Q: Among the residues a binder could meet at this target's site, only one is aromatic, a tyrosine on a strand. What surrounds it? The target is the IrrE N-terminal-like domain-containing protein from Pseudomonadota, and the binder is a small designed protein.
Target sequence: MTVKRIEMALHVQQLCAENGIMVTYQSLNDRVPRYYAQPASKLICIRPTKNTGYYVSALHELGHILGNRQSPTFSTLTRELHAWIWAKKNALVWTDTAERIMRSAMDSYGWQQRQKDIWERVTS
Starting binder: NDDDDLSAASRARIRAAKKWVDEALKALGIDYKAKYSLVRLSNGRIVLVIRLRDDDGDPVTFRMIL

This is the structural model for those sequences.
């Protein structure tokens, strides 16, 4: 199943507009990607949504605002897991590329089998 | 109660949404401009209707509830 890049780009804009979230775009000429979210300010910084990778990264930042934030004491690992859960549940399509990007990010945070089990159980 | 069709706040939201769509299209390298129109729903909400063409040249209509 194919979702076109225009549909992905407009989906990100639709989510932002419907939820009052401001968007700042990082230039593609910048050497270091700067994806972030500021939930208190309802602001995300993302790259233009040119492909699946940039799309799921944008959804991940939206997940920090719109996803589960039940405890202010969540570890970084737990916050990242919840943001990715939200991203998968709200993506127009979740491809192998999206899964690989998510797993690479969670590997860098040192997720363990218990987080992997949570992921499989809540996103299945 | 206010303007016949639109409040100042609604006009600002519509301008912001058009700007965001234009920026997203420009970032994708799309040279032509989308065509915009508005639809007011029975519940009073505004829908921004966006008409453009996909990469294959086929017409696409996208709707954004404001």
């Amino acid at each position: 199943m194919t979702v076109k890049r225009i549909e992905m780009a407009l989906h990100v804009q639709q989510l932002c507009a419907e939820n009052g979230i401001m968007v700042t775009y990082q230039s593609l000429n910048d050497r270091v990607p700067r994806y972030y979210a500021q939930p208190a300010s309802k602001l995300i910084c993302i790259r233009p949504t040119k492909n699946t990778g940039y799309y799921v990264s944008a959804l991940h930042e939206l997940g920090h605002i719109l996803g589960n934030r039940q405890s202010p004491t969540f570890s970084t690992l737990t916050r990242e897991l919840h943001a990715w859960i939200w991203a998968k549940k709200n993506a127009l399509v979740w491809t192998d590329t999206a899964e690989r990007i998510m797993r690479s990010a969670m590997d860098s945070y040192g997720w363990q089998q218990r987080q992997k089990d949570i992921w499989e159980r809540v996103t299945s | 109660n206010d303007d016949d069709d639109l409040s100042a706040a609604s006009r600002a939201r519509i301008r912001a949404a058009k700007k965001w769509v234009d920026e997203a299209l420009k970032a994708l390298g799309i040279d032509y401009k989308a065509k915009y129109s508005l639809v007011r729903l029975s519940n009073g909400r505004i829908v921004l209707v966006i008409r453009l063409r996909d990469d294959d040249g086929d017409p696409v209509t996208f709707r954004m509830i404001l």

A: That tyrosine is Y25. Near it on the target are strand residues M22 and V23 and the loop P48-T49-K50. A helix adds greasy I6 and L10, polar Q13 and Q14, and A17 and E18 towards its end, while K4 and R5 bring positive charge. The site is therefore mixed: oily patches edged by polar and charged groups. Everything here, structures and binding effects alike, is computed; nothing has been measured.

Q: Suppose someone swapped in F62L on the binder's third strand. Would that be an upgrade for binding?

A: No, a predicted downgrade, so the starting design stays the parent. Neither the parent nor the variant has a reliable modelled placement on the target, so there are no contacts to compare. The mutation trades a flat aromatic ring for a smaller greasy side chain, but why that ranks worse can't be read from the interface.

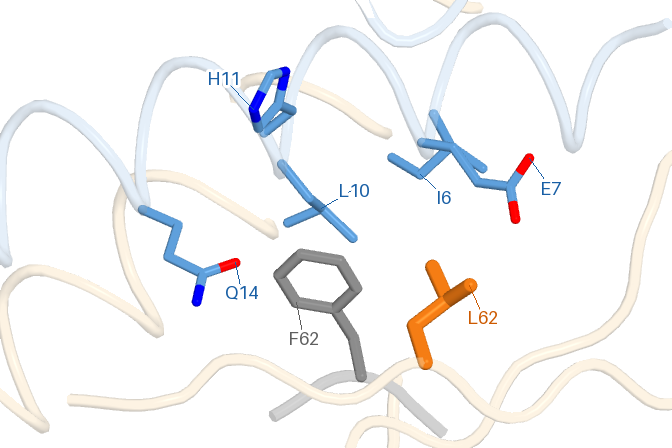
F62L in close-up, with the old side chain in gray, the new one in orange and target residues I6, E7, L10, H11 and Q14 in blue. Each close-up shows one of several predicted models, with close polar atoms joined by dashes; the discussion ignores those that don't recur across predictions.

Q: I wonder if you could help me understand the effect of I30L+R53P on how well the binder recognises the target. One is in a loop, the other on strand 2.

A: Predicted recognition suffers, and the parent is unchanged. The placement is still unreliable before and after, so the contacts explain nothing. One general concern is P53: proline lacks the backbone NH that strands use for pairing, so it may disturb the binder's own fold. That is an inference, and the variant can't separate it from I30L.

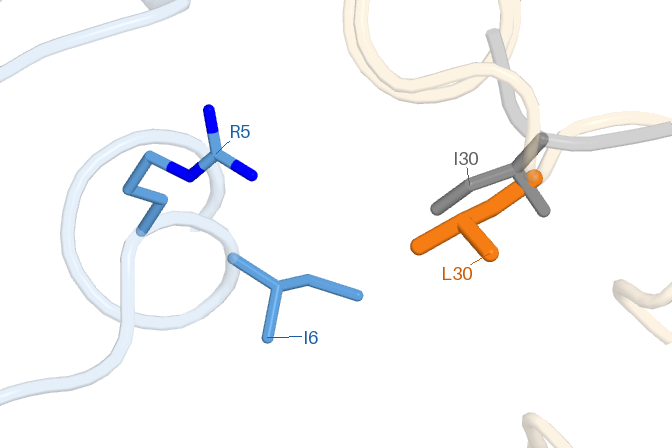
I30L in close-up, with target residues R5 and I6.

Q: How does I14V+W20Q change affinity for the target? Both positions are on helix 1.

A: It probably raises it, by a large predicted margin, and both mutations carry forward into a new parent. The model now places the binder with confidence. V14 has no lasting contact with the target, while Q20 lightly touches the target's Q13 and V23. Glutamine is smaller and more polar than tryptophan, which may suit a spot beside Q13, but the two mutations came together and the credit can't be divided.

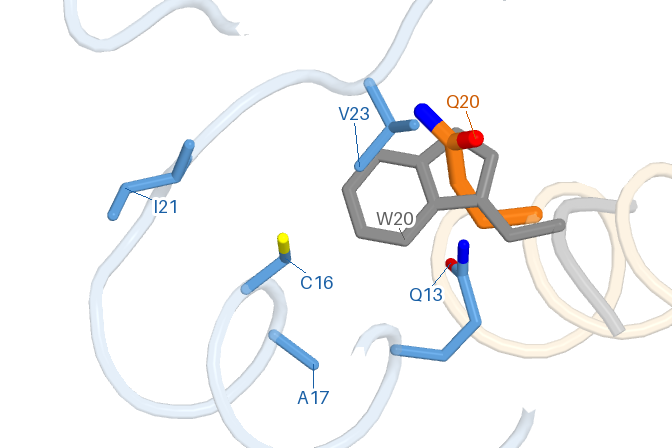
W20Q in close-up, with target residues Q13, C16, A17, I21 and V23.

Q: With that parent, is binding better after L28Y+L66N, or not?

A: Not. It's predicted to be much worse, and the parent stays. In the parent, L28 lies against the target's P48, T49 and K50, and its backbone hydrogen-bonds to R5. L66, at the binder's tail, only grazes the target's A17. The variant loses its reliable placement, so its new contacts are unknown. A plausible inference is that the bulkier, polar-tipped tyrosine fits the loop less well than leucine, though L66N may share the blame.

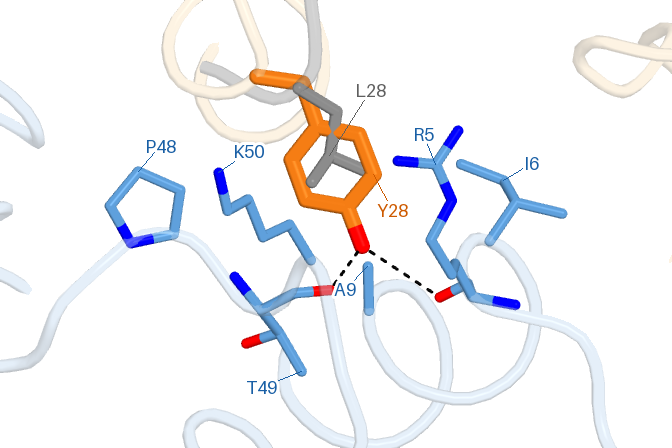
L28Y in close-up, with target residues R5, I6, A9, P48, T49 and K50.

Q: Good or bad for binding: L52I+M64K? These are on strands 2 and 3.

A: Bad, by a large predicted margin, so neither is kept. In the parent, L52 rests on the target's I6 and L10, and M64 lies along Q13 and Q14. The variant has no dependable placement. L52I stays greasy, whereas M64K puts a charge where an uncharged side chain had been making contact, so M64K looks the likelier culprit. That is only an inference, since the two were not tested apart.

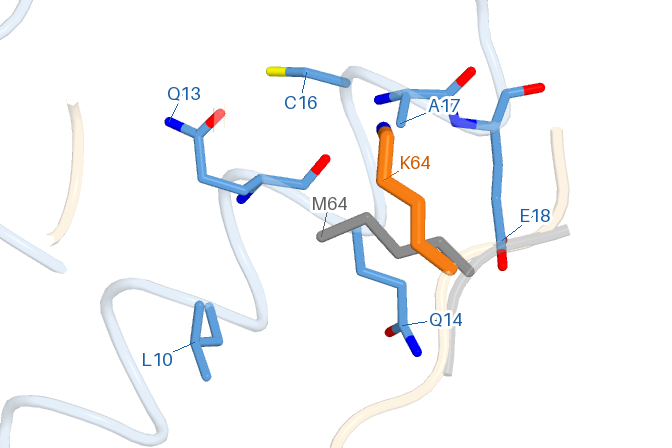
M64K laid onto the earlier design's pose, with target residues L10, Q13, Q14, C16, A17 and E18.

Q: Suppose someone swapped in L28S+D56N. Would that be an upgrade for binding?

A: No, a large predicted downgrade; the parent stands. S28 keeps the backbone hydrogen bond to the target's R5 and its side chain gains one to the backbone of T49, but leucine's contact with P48 and K50 is gone. D56, in a binder loop, forms a salt bridge with the target's K4; N56 has no charge and only brushes it. L25 newly reaches L10, which isn't enough to compensate. Lost greasy contact and lost charge pairing both fit the result, in unknown shares.

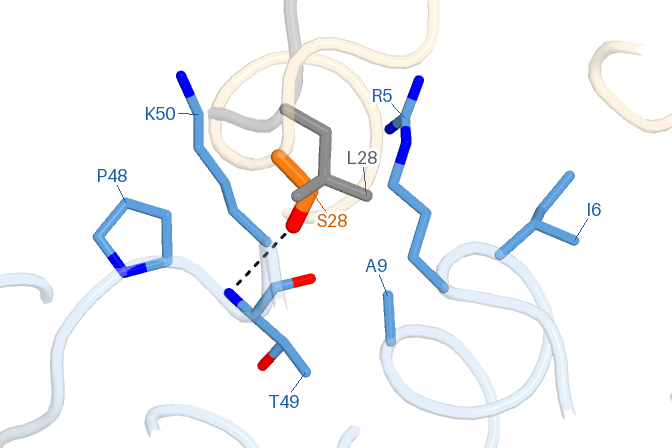
L28S in close-up, with target residues R5, I6, A9, P48, T49 and K50.

Q: I wonder if you could help me understand the effect of A27G+L52K on how well the binder recognises the target.

A: Predicted recognition suffers badly, and the parent remains. A27 sits on helix 1 against the target's P48, and L52 covers I6 and L10. The variant's placement can't be trusted, so its contacts are unknown. L52K would set a charged side chain against two greasy target residues, a likely reason for the loss, while A27G removes a small contact and may loosen the helix.

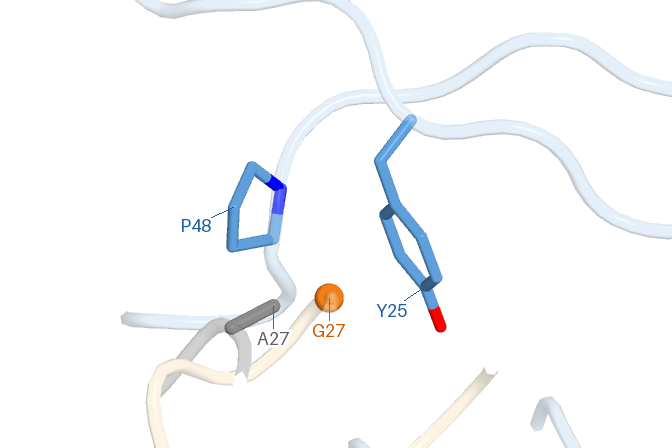
A27G laid onto the earlier design's pose, with target residues Y25 and P48.

Q: How does Q20L+F62M change affinity for the target? Both new side chains are greasy.

A: It probably lowers it, and by a lot, so the parent is kept. Yet L20 makes more contact than Q20 did: it lies against the target's C16, A17 and V23, and its backbone bonds to Q13. A27 also reaches Y25. On the other side, M62 keeps L10 but loses the E7 and H11 that F62 touched, and L28's backbone bond to R5 disappears. The gains and losses don't explain so large a drop; they do show that more greasy contact isn't automatically better.

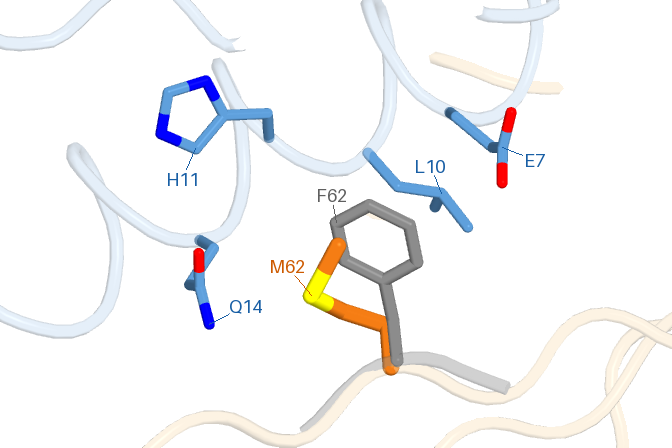
F62M in close-up, with target residues E7, L10, H11 and Q14.

Q: Is binding better after A16L+I65T, or not? The first is on helix 1, the second on strand 3.

A: Better, yes, by prediction, and both mutations join the parent. A16 had no lasting contact; L16 now lies against the target's M22, and Q20 reaches M22 too. T65 gives up I65's side-chain contact with E18 but keeps the backbone hydrogen bond. Around I6, L25 and Y32 arrive as I30 leaves, and L28's backbone bond to R5 is lost. Greasy L16 meeting greasy M22 is a reasonable explanation, though I65T can't be ruled out as a contributor.

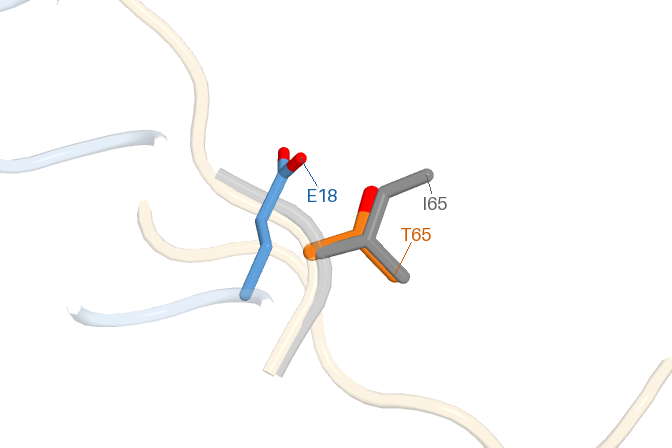
I65T in close-up, with target residue E18.

Q: Good or bad for binding: D58W, on strand 3?

A: Neither good nor bad, by prediction, so the parent keeps D58. The aspartate's salt bridge with the target's K4 is lost, and W58 finds no lasting contact of its own. Elsewhere, L28's backbone bond to R5 returns, I30 touches I6 and L52 touches L10, while L25 and Y32 leave I6. Those gains may offset the lost charge pair.

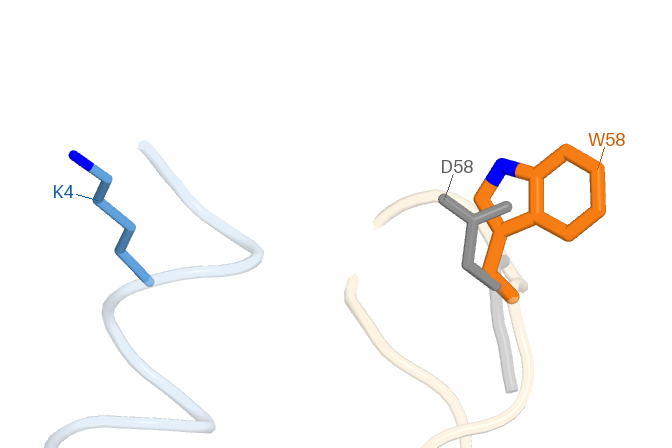
D58W in close-up, with target residue K4.

Q: Suppose someone swapped in F62S. Would that be an upgrade for binding?

A: Yes, a predicted upgrade, and S62 enters the parent. F62 covers the target's L10, H11 and Q14; S62 keeps only L10. R63 loses its backbone bond to Q14, and L25 and Y32 leave I6. In return, V21 meets Q13, and L28 regains R5 through its backbone and P48 through its side chain. A small polar side chain may suit this partly polar edge better than a bulky greasy one, but the contacts alone don't settle it.

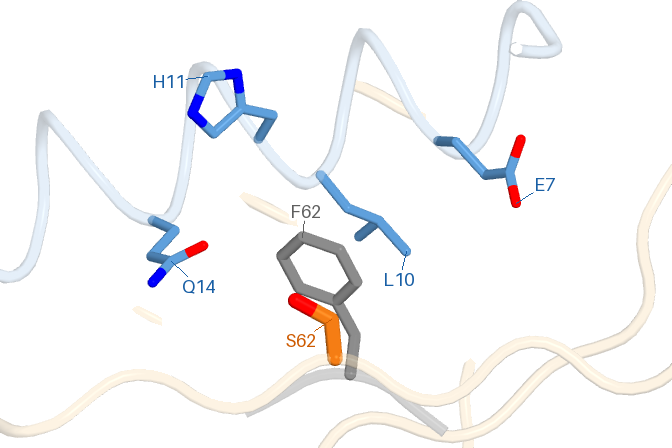
F62S in close-up, with target residues E7, L10, H11 and Q14.

Q: I wonder if you could help me understand the effect of R13K+I30V on how well the binder recognises the target.

A: Predicted recognition looks essentially the same, so the parent stays. Residue 13 has no lasting contact either way, and its positive charge is kept. V30, shorter than isoleucine, gives up I6 and just grazes R5. L25 takes up contact with I6, Y32 hydrogen-bonds to R5 and Q20 to the backbone of I21, while L28 leaves T49. The new contacts plausibly make up for the old.

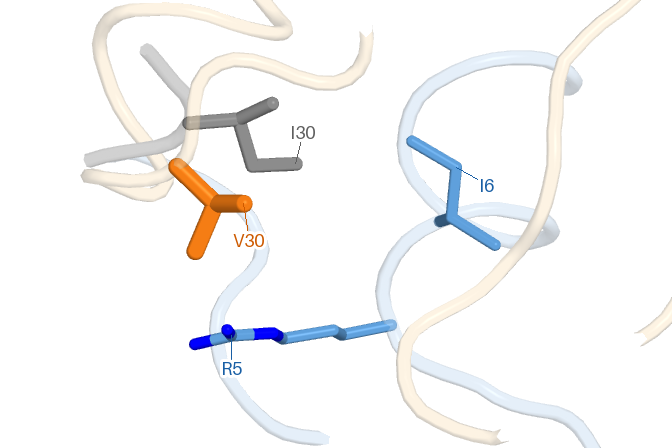
I30V in close-up, with target residues R5 and I6.

Q: How does I30V+L52V change affinity for the target?

A: It probably leaves it unchanged, and the parent is kept. V52 still rests on the target's I6, as L52 did, so a slightly smaller greasy side chain seems tolerated. V30 again only grazes R5. L25 and Y32 move onto I6, and Y32 bonds to R5, but V21 loses Q13 and L28 loses both R5 and P48.

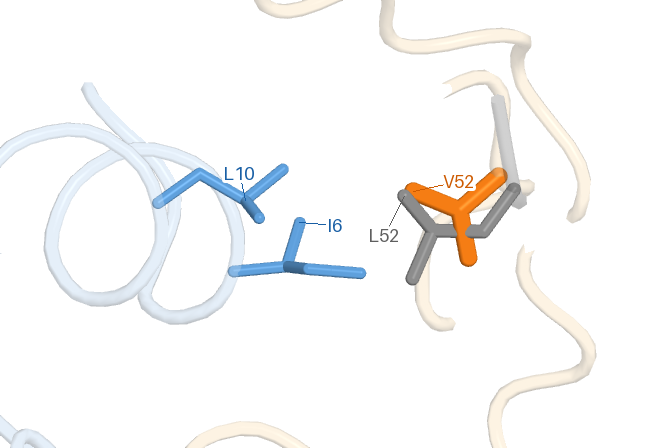
L52V in close-up, with target residues I6 and L10.

Q: Is binding better after L28W+T65H, or not?

A: Not. It's predicted to be far worse, and the parent stands. W28 touches the target's R5, I6 and K50 but abandons P48 and T49, and the backbone bond to R5 goes. H65 keeps its backbone bond to E18 and adds side-chain contact there. Y32 gains I6, while I30 loses it and V21 loses Q13. Tryptophan is probably too large to sit by the loop as leucine does, though T65H may also matter.

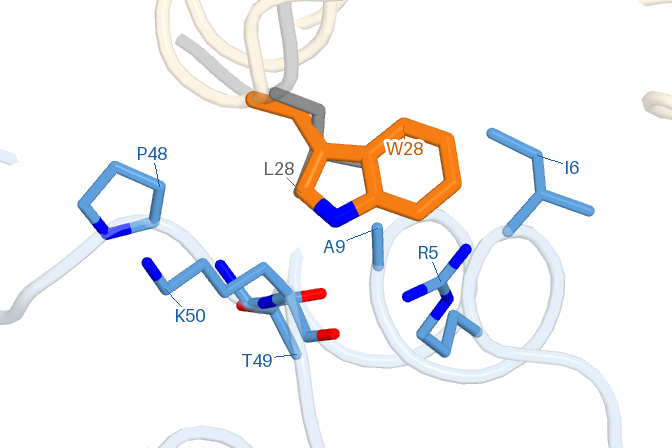
L28W in close-up, with target residues R5, I6, A9, P48, T49 and K50.

Q: Good or bad for binding: S62L+R63Q?

A: Bad, by a large predicted margin; the parent is unchanged. L62 touches the target's L10 just as S62 does, and Q63 even gains a backbone bond to Q14. But V21 loses Q13 and L28 loses P48. R63Q also removes a positive charge that lightly touched Q14 and E18, which may cost some attraction to acidic E18. The two effects can't be separated.

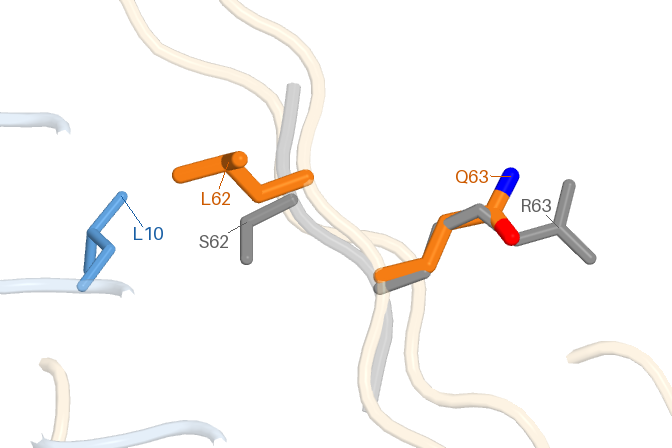
S62L+R63Q in close-up, with target residue L10.

Q: Suppose someone swapped in A17M+R53S. Would that be an upgrade for binding?

A: No, a large predicted downgrade, so the parent stays. The binder's A17 lightly touches the target's own A17; M17 presses on it more fully. R53's faint contact with I6 vanishes in S53. Meanwhile L16 and Q20 both lose M22, and V21 loses Q13. The larger M17 may push the helix away from those neighbours, an inference that leaves R53S's share open.

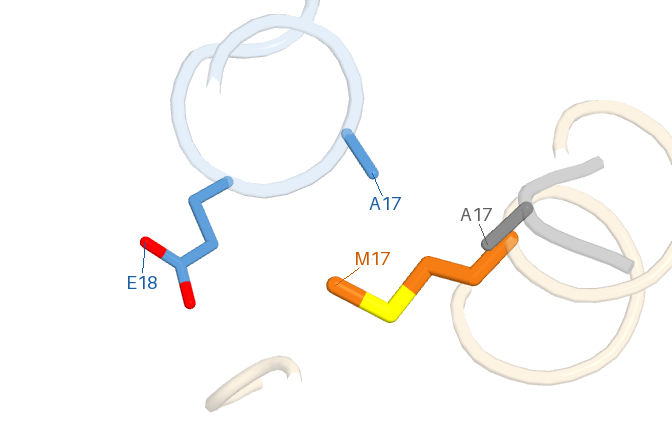
A17M in close-up, with target residues A17 and E18.

Q: Which design ends up best overall, and what does this target want from a binder?

A: The best is the parent that gained F62S. It carries I14V, A16L, W20Q, F62S and I65T, and is predicted to bind far better than the start.
Final binder: NDDDDLSAASRARVRLAKKQVDEALKALGIDYKAKYSLVRLSNGRIVLVIRLRDDDGDPVTSRMTL

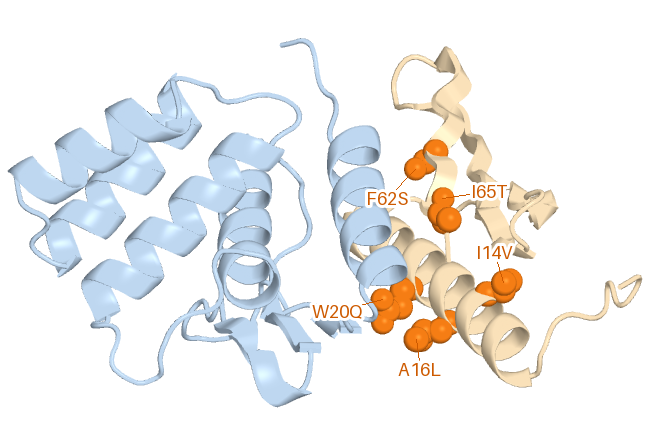
The whole final complex, with the target in pale blue, the binder in pale orange and the side chains that differ from the start as orange spheres.

The predictions favor a greasy core with polar and acidic edges. On helix 1, keep leucine at 28, beside the target's P48, T49 and K50: tyrosine, serine and tryptophan all fare far worse there, though each came with a partner mutation. Keep small alanines at 17 and 27, leucine at 16 for M22, and glutamine at 20, where more greasy contact didn't help. On the strands, position 52 wants a greasy side chain for I6, with valine tolerated and lysine best avoided; methionine at 64 suits Q13 and Q14 better than lysine seems to. Serine is favored at 62, the one position where a single mutation brought a gain. For the target's K4 and R5, keep acids at 54, 55 and 56; the one at 58 also pairs with K4 but looks dispensable. Where mutations were paired, these remain leads rather than settled rules.